Sequence changes in a minibinder directed at a Burkholderiaceae BON domain-containing protein

Target, a BON domain-containing protein (possibly a single domain of it): MKPLVKRLAIGLSATFLFAGQSAMTFAQTPASTPHASRAEARKANHILEHNVLIALEKEKLDVVDVRVIAKHGDVGLDGEVPNSTDIDKAATIAGQVPGVNSVKNYLTVYEEGGH

Starting 73-residue minibinder: DDYYDDDDYYGYYYFRFELGGDTYYVYTKQRRIRNRRRRRRMIRRRERRIRRFIRRFFGINADDIPFEFYEDQ

Folding the sequences together gives this model.
């Protein structure tokens, strides 16, 4: 059991770190070896996913059953939202999060059949 | 009666998987479901949607990707 699981919960603490010594904690990633770069990328992707979902919540979007994935600054959004206007709004908000380079928006309106 | 057992609050969840030797997560917010049968049903339904999401995002076949589900906190 690695502290990374606690570090994922500390994704909430990334907000705490932003209040205290923001960005500096990220900047201390030390390694340039191939193994360290995978761990650094995984951590960065995970933090970005967390920050995107929080940003949507801050803008009062209903993020229940919304799914976020990040790969090296490319973000995907998936799920169903109650209004079609929320689809574009979600992509706009996600694109404003620091570290997001692109947004692939797969959100659909909840009233689609199959529920 | 089991009123309010499984719909009082929300949790944050991850689906963890590996692709090409790298680890990825799908992060989501969901109603907390304490009833074991309903939670298993919810997880199974999410797995299909997660595989579709991965296929669309990575451009790969996701049918055989194993992943682990866990709650953040």
């Amino acid at each position: 059991m690695k502290p990374l699981v606690k570090r994922l919960a500390i994704g909430l603490s990334a907000t705490f770190l932003f209040a205290g010594q923001s960005a500096m904690t990220f900047a201390q990633t030390p390694a340039s070896t191939p193994h360290a770069s995978r761990a650094e990328a995984r951590k960065a992707n995970h933090i970005l996913e967390h920050n995107v979902l929080i940003a949507l919540e801050k803008e009062k979007l209903d993020v229940v059953d919304v799914r976020v994935i990040a790969k090296h600054g490319d973000v995907g959004l998936d799920g169903e939202v109650p209004n079609s206007t929320d689809i574009d709004k979600a992509a706009t908000i996600a694109g404003q999060v620091p570290g997001v380079n692109s947004v692939k928006n797969y959100l659909t309106v909840y009233e689609e059949g199959g529920h | 009666d089991d009123y309010y057992d499984d719909d009082d609050y929300y949790g944050y969840y991850y689906f963890r998987f590996e692709l090409g030797g790298d680890t990825y997560y799908v992060y989501t917010k969901q109603r907390r479901i304490r009833n074991r049968r309903r939670r298993r049903r919810m997880i199974r339904r999410r797995e299909r949607r997660i595989r579709r999401f991965i296929r669309r995002f990575f451009g790969i076949n996701a049918d055989d990707i194993p992943f682990e589900f866990y709650e953040d906190q």

All structures and binding effects described here were computed, and none was measured.

The site spanned a target helix and the adjoining sheet. Binder strand 2 paired with the sheet edge through backbone hydrogen bonds to target D65 and V68, while tyrosines on binder strands 1 and 2 lay against the target helix between R42 and E57. Binder helix 1 crossed the sheet face, placing F53, F57 and F58 around target I69. Each mutant was made from and compared with the working design, the best so far, which was initially the starting sequence.

1. The substitution set R45M+F57S was predicted to underperform the working design by a wide margin. Binder F57 had covered the target sheet from I69 across G76 to Y106, whereas serine made only a backbone hydrogen bond with target K104. Also on helix 1, M45 lost the arginine's hydrogen bond to the backbone of target G114. Removal of the broad ring probably mattered, although the changes were not separated.

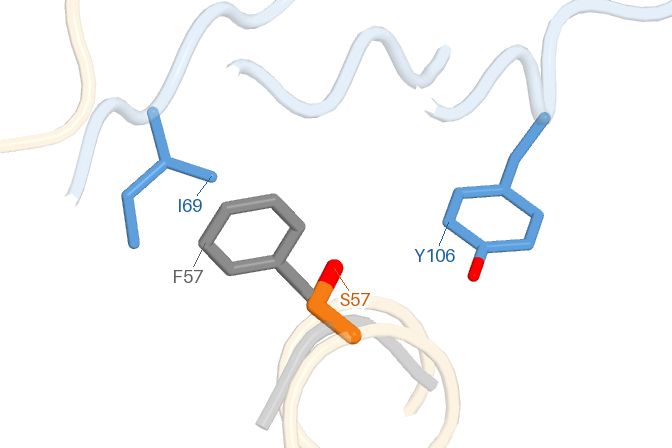
F57S near target I69 and Y106, with the old binder laid onto the new pose (old side chain gray, new orange, target residues blue). Each close-up shows one of several predicted models, with close polar atoms joined by dashes; a bond that most other predictions lack is treated as absent in the text.

2. Carrying T28V+D72I, the binder was predicted to bind the target far less readily. On strand 2, valine lost the threonine's hydrogen bond to the backbone of target V66 and its packing on R67. Binder loop residue D72 had only grazed target A9, and isoleucine found no lasting partner. Contacts with target R42, H46 and L53 also disappeared, suggesting a poorer fit along the helix.

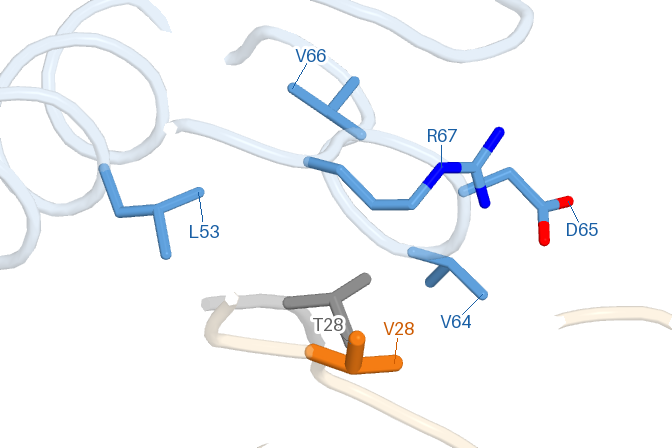
T28V beside target V64, V66 and R67.

3. When Y24D+F53K was introduced, the predicted complex was far weaker. The mutant could not be placed reliably on the target. Binder Y24 had rested on target K71, and F53 had covered the sheet around target I69, G76 and Y106. Glycine leaves room for a ring to lie flat on a sheet, a role for which charged lysine was presumably ill suited.

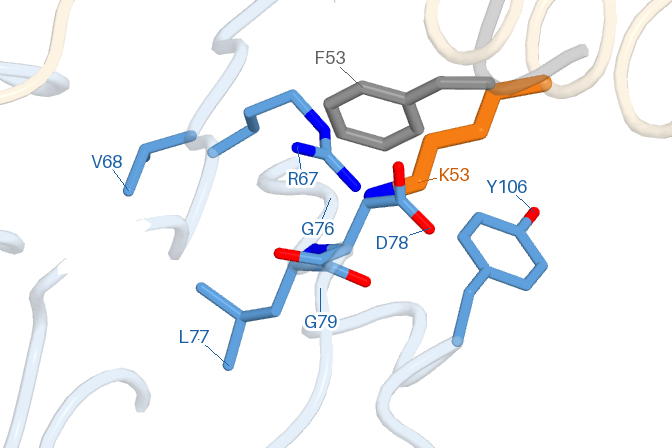
F53K laid onto the earlier design's pose, near target R67, G76, D78 and Y106.

4. The set Y14K+D22R+K29R fell far below the working design in predicted binding. Binder K14 lost the tyrosine's contact with target H46, and R22 met target H72 in place of the salt bridge to R38. Binder R29 retained the salt bridge to target E57 but lost the packing on V64 and the backbone bond to D65. Conserving that charge thus did not ensure strand pairing.

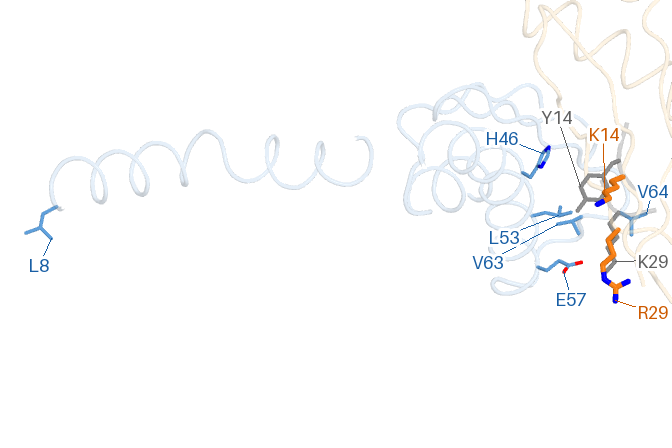
K29R and Y14K with target H46, E57, V63 and V64.

5. With F17M+Y27V+K29T, the binder was expected to bind less readily. Binder M17 lost contact with target I69, and V27 kept its backbone bond to target V68 but no longer reached H50. Binder T29 bonded to the backbone of target V63, giving up the links to E57, V64 and D65. New contacts from binder Y12 and Y14 to target H50 apparently did not compensate.

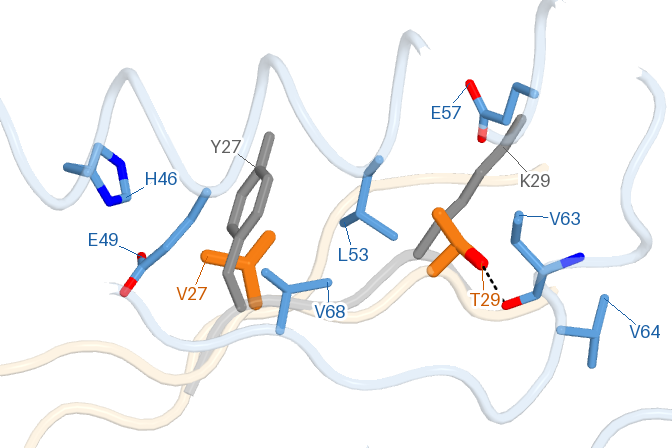
Y27V and K29T among target E49, L53, E57, V63 and V68.

6. When D22K+T28V was introduced, the modelled complex was about as tight as before, and the mutant was not kept. Binder K22 lost the salt bridge to target R38, while V28 traded the bond to target V66 for packing on D65 alongside R67. Both polar links therefore seemed dispensable, and T28V alone was unlikely to explain mutant 2.

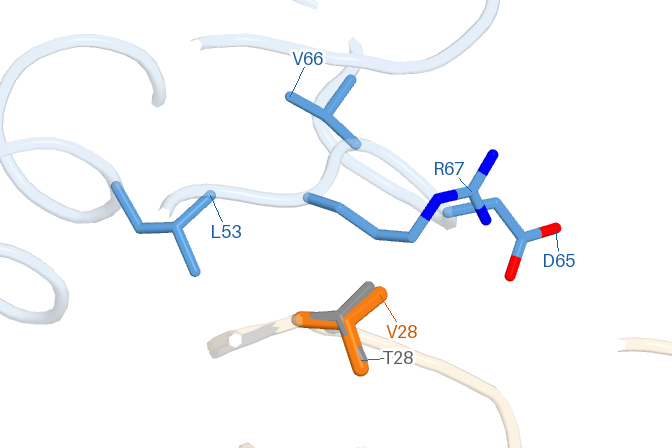
T28V beside target D65, V66 and R67.

7. The set Y27W+K29I was computed to underperform the working design. Binder W27 hydrogen-bonded to target H46 but left L53. Binder I29 took up target L53 and kept its backbone bond to D65, yet could not form a salt bridge with E57. Binder T28 also lost contact with target R67. The new contacts appeared to be worth less than those they replaced.

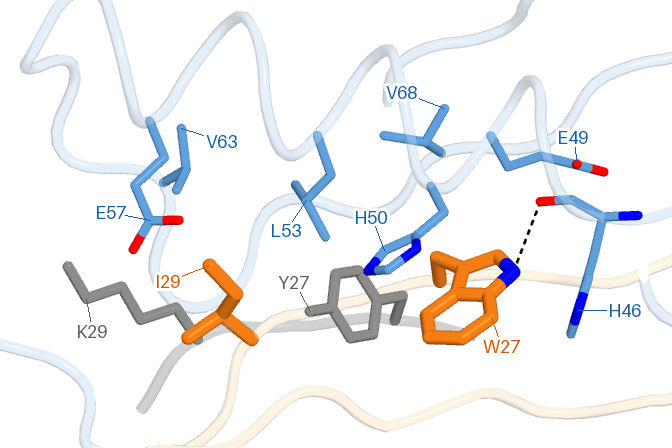
Y27W and K29I against target H46, H50, L53 and E57.

8. Bearing Y12S+Y24F+R49Y, the binder was predicted to bind less readily. Serine removed the strand 1 tyrosine's packing on target L53 and E57 and its hydrogen bond to E57. Binder F24 touched target I69 as well as K71, and Y49 stayed on target R67 without the like charge. The pose shifted, plausibly because an anchor on the target helix was gone.

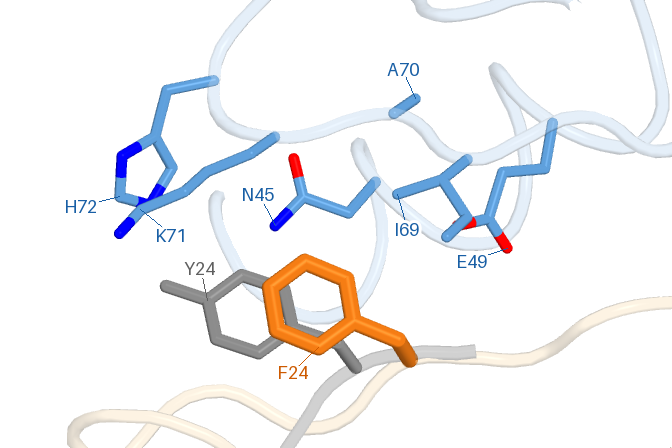
Y24F near target I69 and K71.

9. When F57Q+Q73R was introduced, the computed complex was much weaker. Binder Q57 hydrogen-bonded to and leaned on target Y106 but left the rest of the ring's patch. At the binder terminus, R73 lost only a faint contact with target A9. The pose shifted, and as in mutant 1, a polar side chain seemed a poor cover for the sheet face.

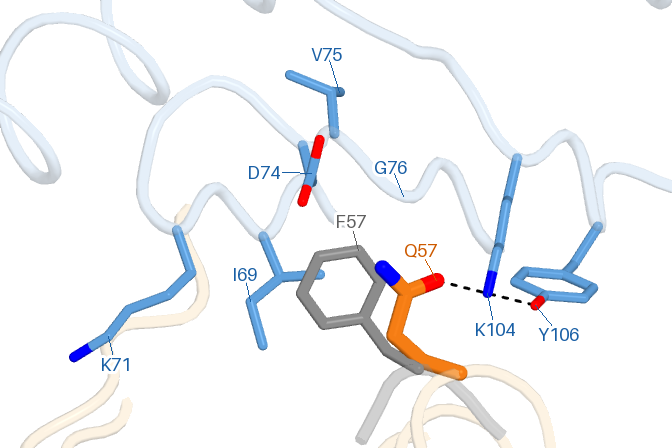
F57Q over target I69, G76, K104 and Y106.

10. The set Y14F+F58I was predicted to fall far short of the working design. Binder F14 still lay against target H46, whereas I58 lost target I69 and K71. Binder F17, F53 and F57 also shed sheet contacts. This pattern suggested that F58 supported the surrounding aromatic cluster, though an effect of Y14F could not be excluded.

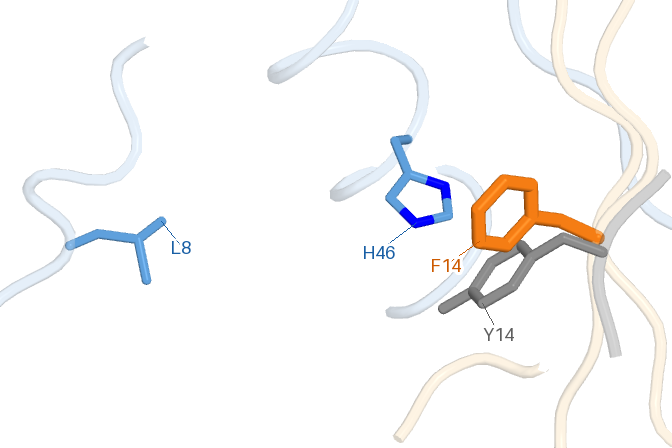
Y14F with target L8 and H46.

11. With D22E+F57L, the binder was expected to bind much less readily. Binder E22 only brushed target R38 and H72, and L57 retained just target K104 and Y106. The pose shifted, and binder K29 lost its backbone bond to target D65. Reduced sheet coverage and loosened strand pairing may both have contributed.

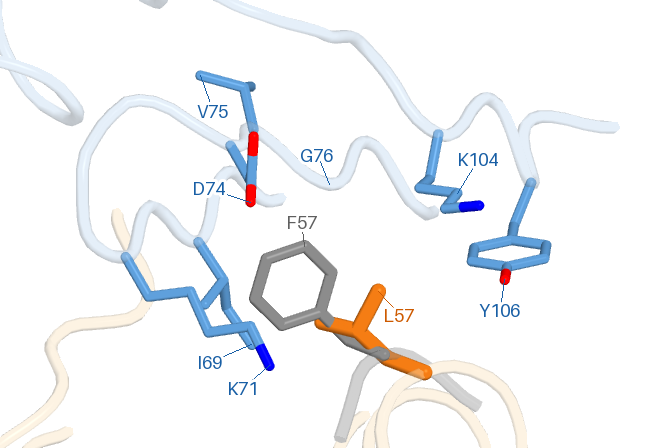
F57L over target I69, G76, K104 and Y106.

12. When D22E+Y24F+T28L was introduced, the predicted complex was tighter, and this mutant became the working design. Along strand 2, E22 exchanged the salt bridge to target R38 for a hydrogen bond to H72, F24 stayed on target K71, and L28 lay on target R67 without the bond to V66. Leucine may have suited the arginine's aliphatic stem. Binder Y12 gained target I54, and Y27 gained target H46 and a hydrogen bond to H50, although binder F17 and K29 lost some packing. No single change could be credited.

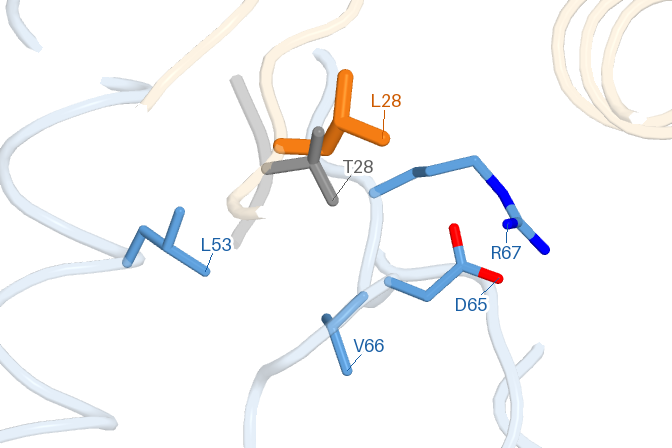
T28L beside target D65, V66 and R67.

13. The set E22R+V26F+I50W was computed to underperform the new working design severely. No dependable binding arrangement emerged. Binder E22 had bonded to target H72, while V26 and I50 had both met target R67, from strand 2 and helix 1 respectively. Large rings may have overcrowded the space around that arginine.

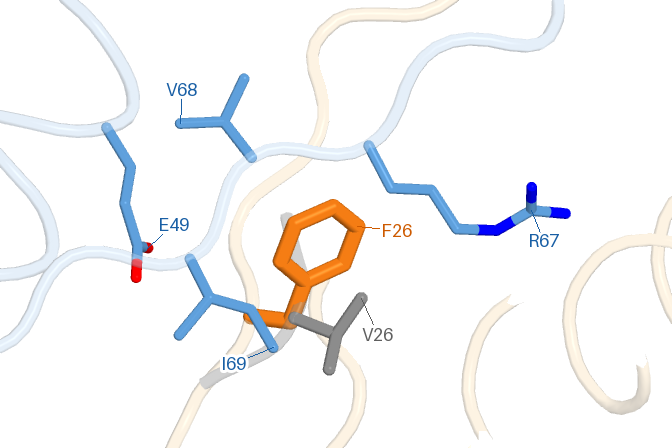
V26F near target E49, R67 and I69.

14. Carrying E22L+F53W+F57M, the binder was predicted to bind far less readily. Its placement was too uncertain to assign contacts. Leucine could not reproduce the glutamate's hydrogen bond to target H72, and both phenylalanines over target G76 and Y106 were replaced. Because their replacements were also hydrophobic, shape may have mattered as well as nonpolar character.

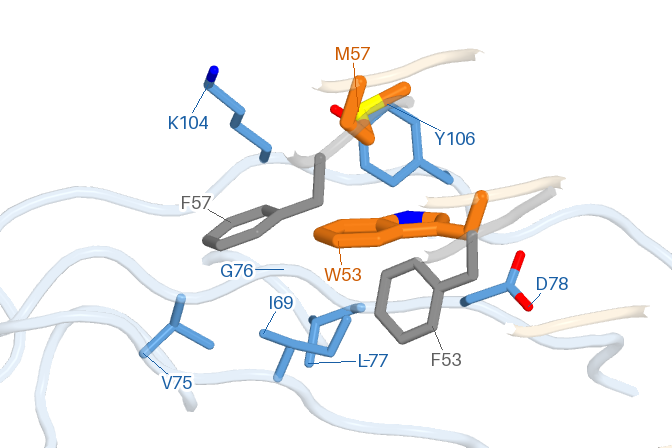
F53W and F57M laid onto the earlier design's pose, over target I69, G76 and Y106.

15. When F57L+D72E was introduced, the modelled complex was essentially no different in strength, and the working design was retained. Unlike in mutant 11, L57 reached target I69 and G76 as well as K104 and Y106. In a shifted pose, binder E72 hydrogen-bonded to target H50 and binder E22 to target N45, while Y12 lost target L53 and I54. Leucine thus seemed tolerable where it still spanned the patch, perhaps aided by the new bonds.

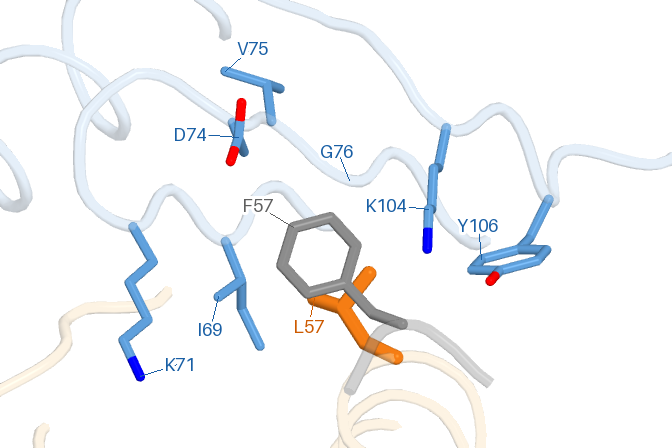
F57L with target I69, G76, K104 and Y106.

16. The set Y25D+R46Q was predicted to outperform the working design and replaced it. On helix 1, R46 had formed a salt bridge with target D65 but sat near the like charge of target R67. Neutral Q46 hydrogen-bonded to both. On strand 2, D25 turned packing on target H46 into a hydrogen bond, despite lying close to acidic target E49. Binder F17 regained target I69, and R16 met the like-charged target R42. Relief of repulsion at R67, the new hydrogen bonds, or both could explain the gain.

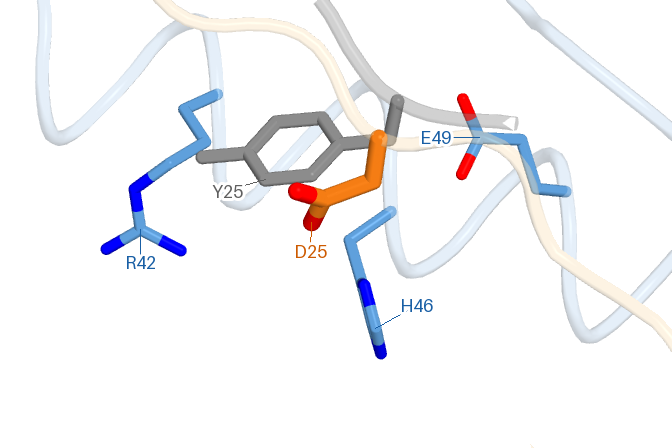
Y25D among target R42, H46 and E49.

17. With G21E+K29Y+F58Y, the binder was expected to bind less readily. Binder loop residue E21 replaced a backbone hydrogen bond to target R38 with a salt bridge, and Y58 kept target I69 and K71. Binder Y29 preserved its packing and strand pairing but lost the salt bridge to target E57. Binder Y12 also left target I54 and E57, and F17 left I69. A looser hold around E57 was a plausible cause.

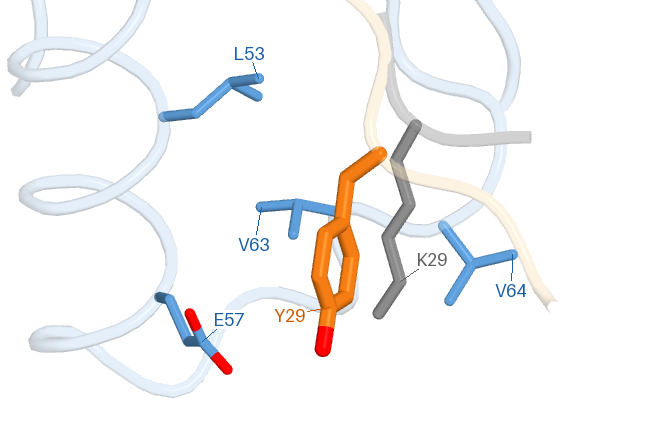
K29Y near target L53, E57, V63 and V64.

18. When R49I+F53L+F57N was introduced, the predicted complex was far weaker. Binder I49 remained on target R67, shedding both the like charge and a salt bridge to target D65. Binder L53 kept only target D78 and Y106, and N57 only Y106. Neither covered target I69 or G76 any longer, which probably accounted for much of the loss.

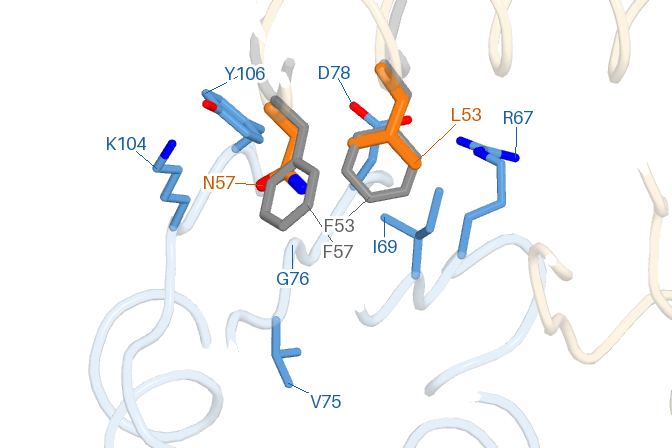
F57N and F53L over target I69, G76, D78 and Y106.

The best design overall was mutant 16, which carried D22E+Y24F+Y25D+T28L+R46Q and was predicted to bind far better than the starting design.

Final sequence: DDYYDDDDYYGYYYFRFELGGETFDVYLKQRRIRNRRRRRRMIRRQERRIRRFIRRFFGINADDIPFEFYEDQ

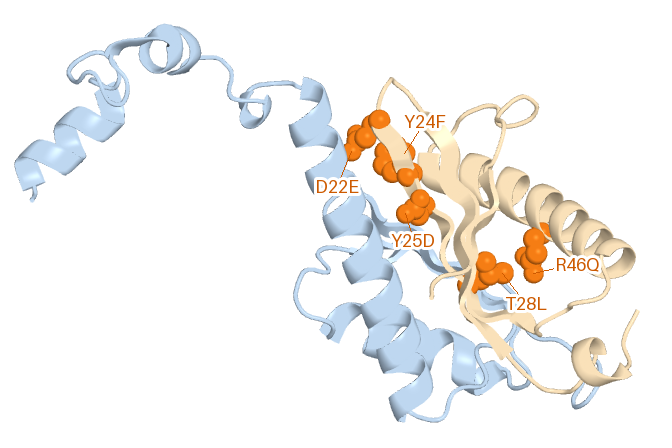
The whole final complex, with the target pale blue, the binder pale orange and side chains that differ from the start as orange spheres.

The predictions favored a binder that paired with the target's sheet edge at D65 and V68 and covered the face around I69, G76 and Y106 with phenylalanines at binder positions 53, 57 and 58. Against the target helix, they favored tyrosines at binder 12 and 27, with lysine at 29 to meet target E57 while preserving the strand pairing. Near target R67, the preferred binder residues were aliphatic V26, L28 and I50 and neutral, hydrogen-bonding Q46. Binder E22 and D25 supplied hydrogen bonds to target histidines, and F24 supplied a ring against target K71.

The predictions disfavored polar residues at binder 53 or 57, loss of the ring at 12 or 58, bulky aromatics at 26 and 50 together, and replacement of K29. Leucine at 57 was tolerated in only one setting. Because every mutant combined changes, these preferences for individual positions remained inferences.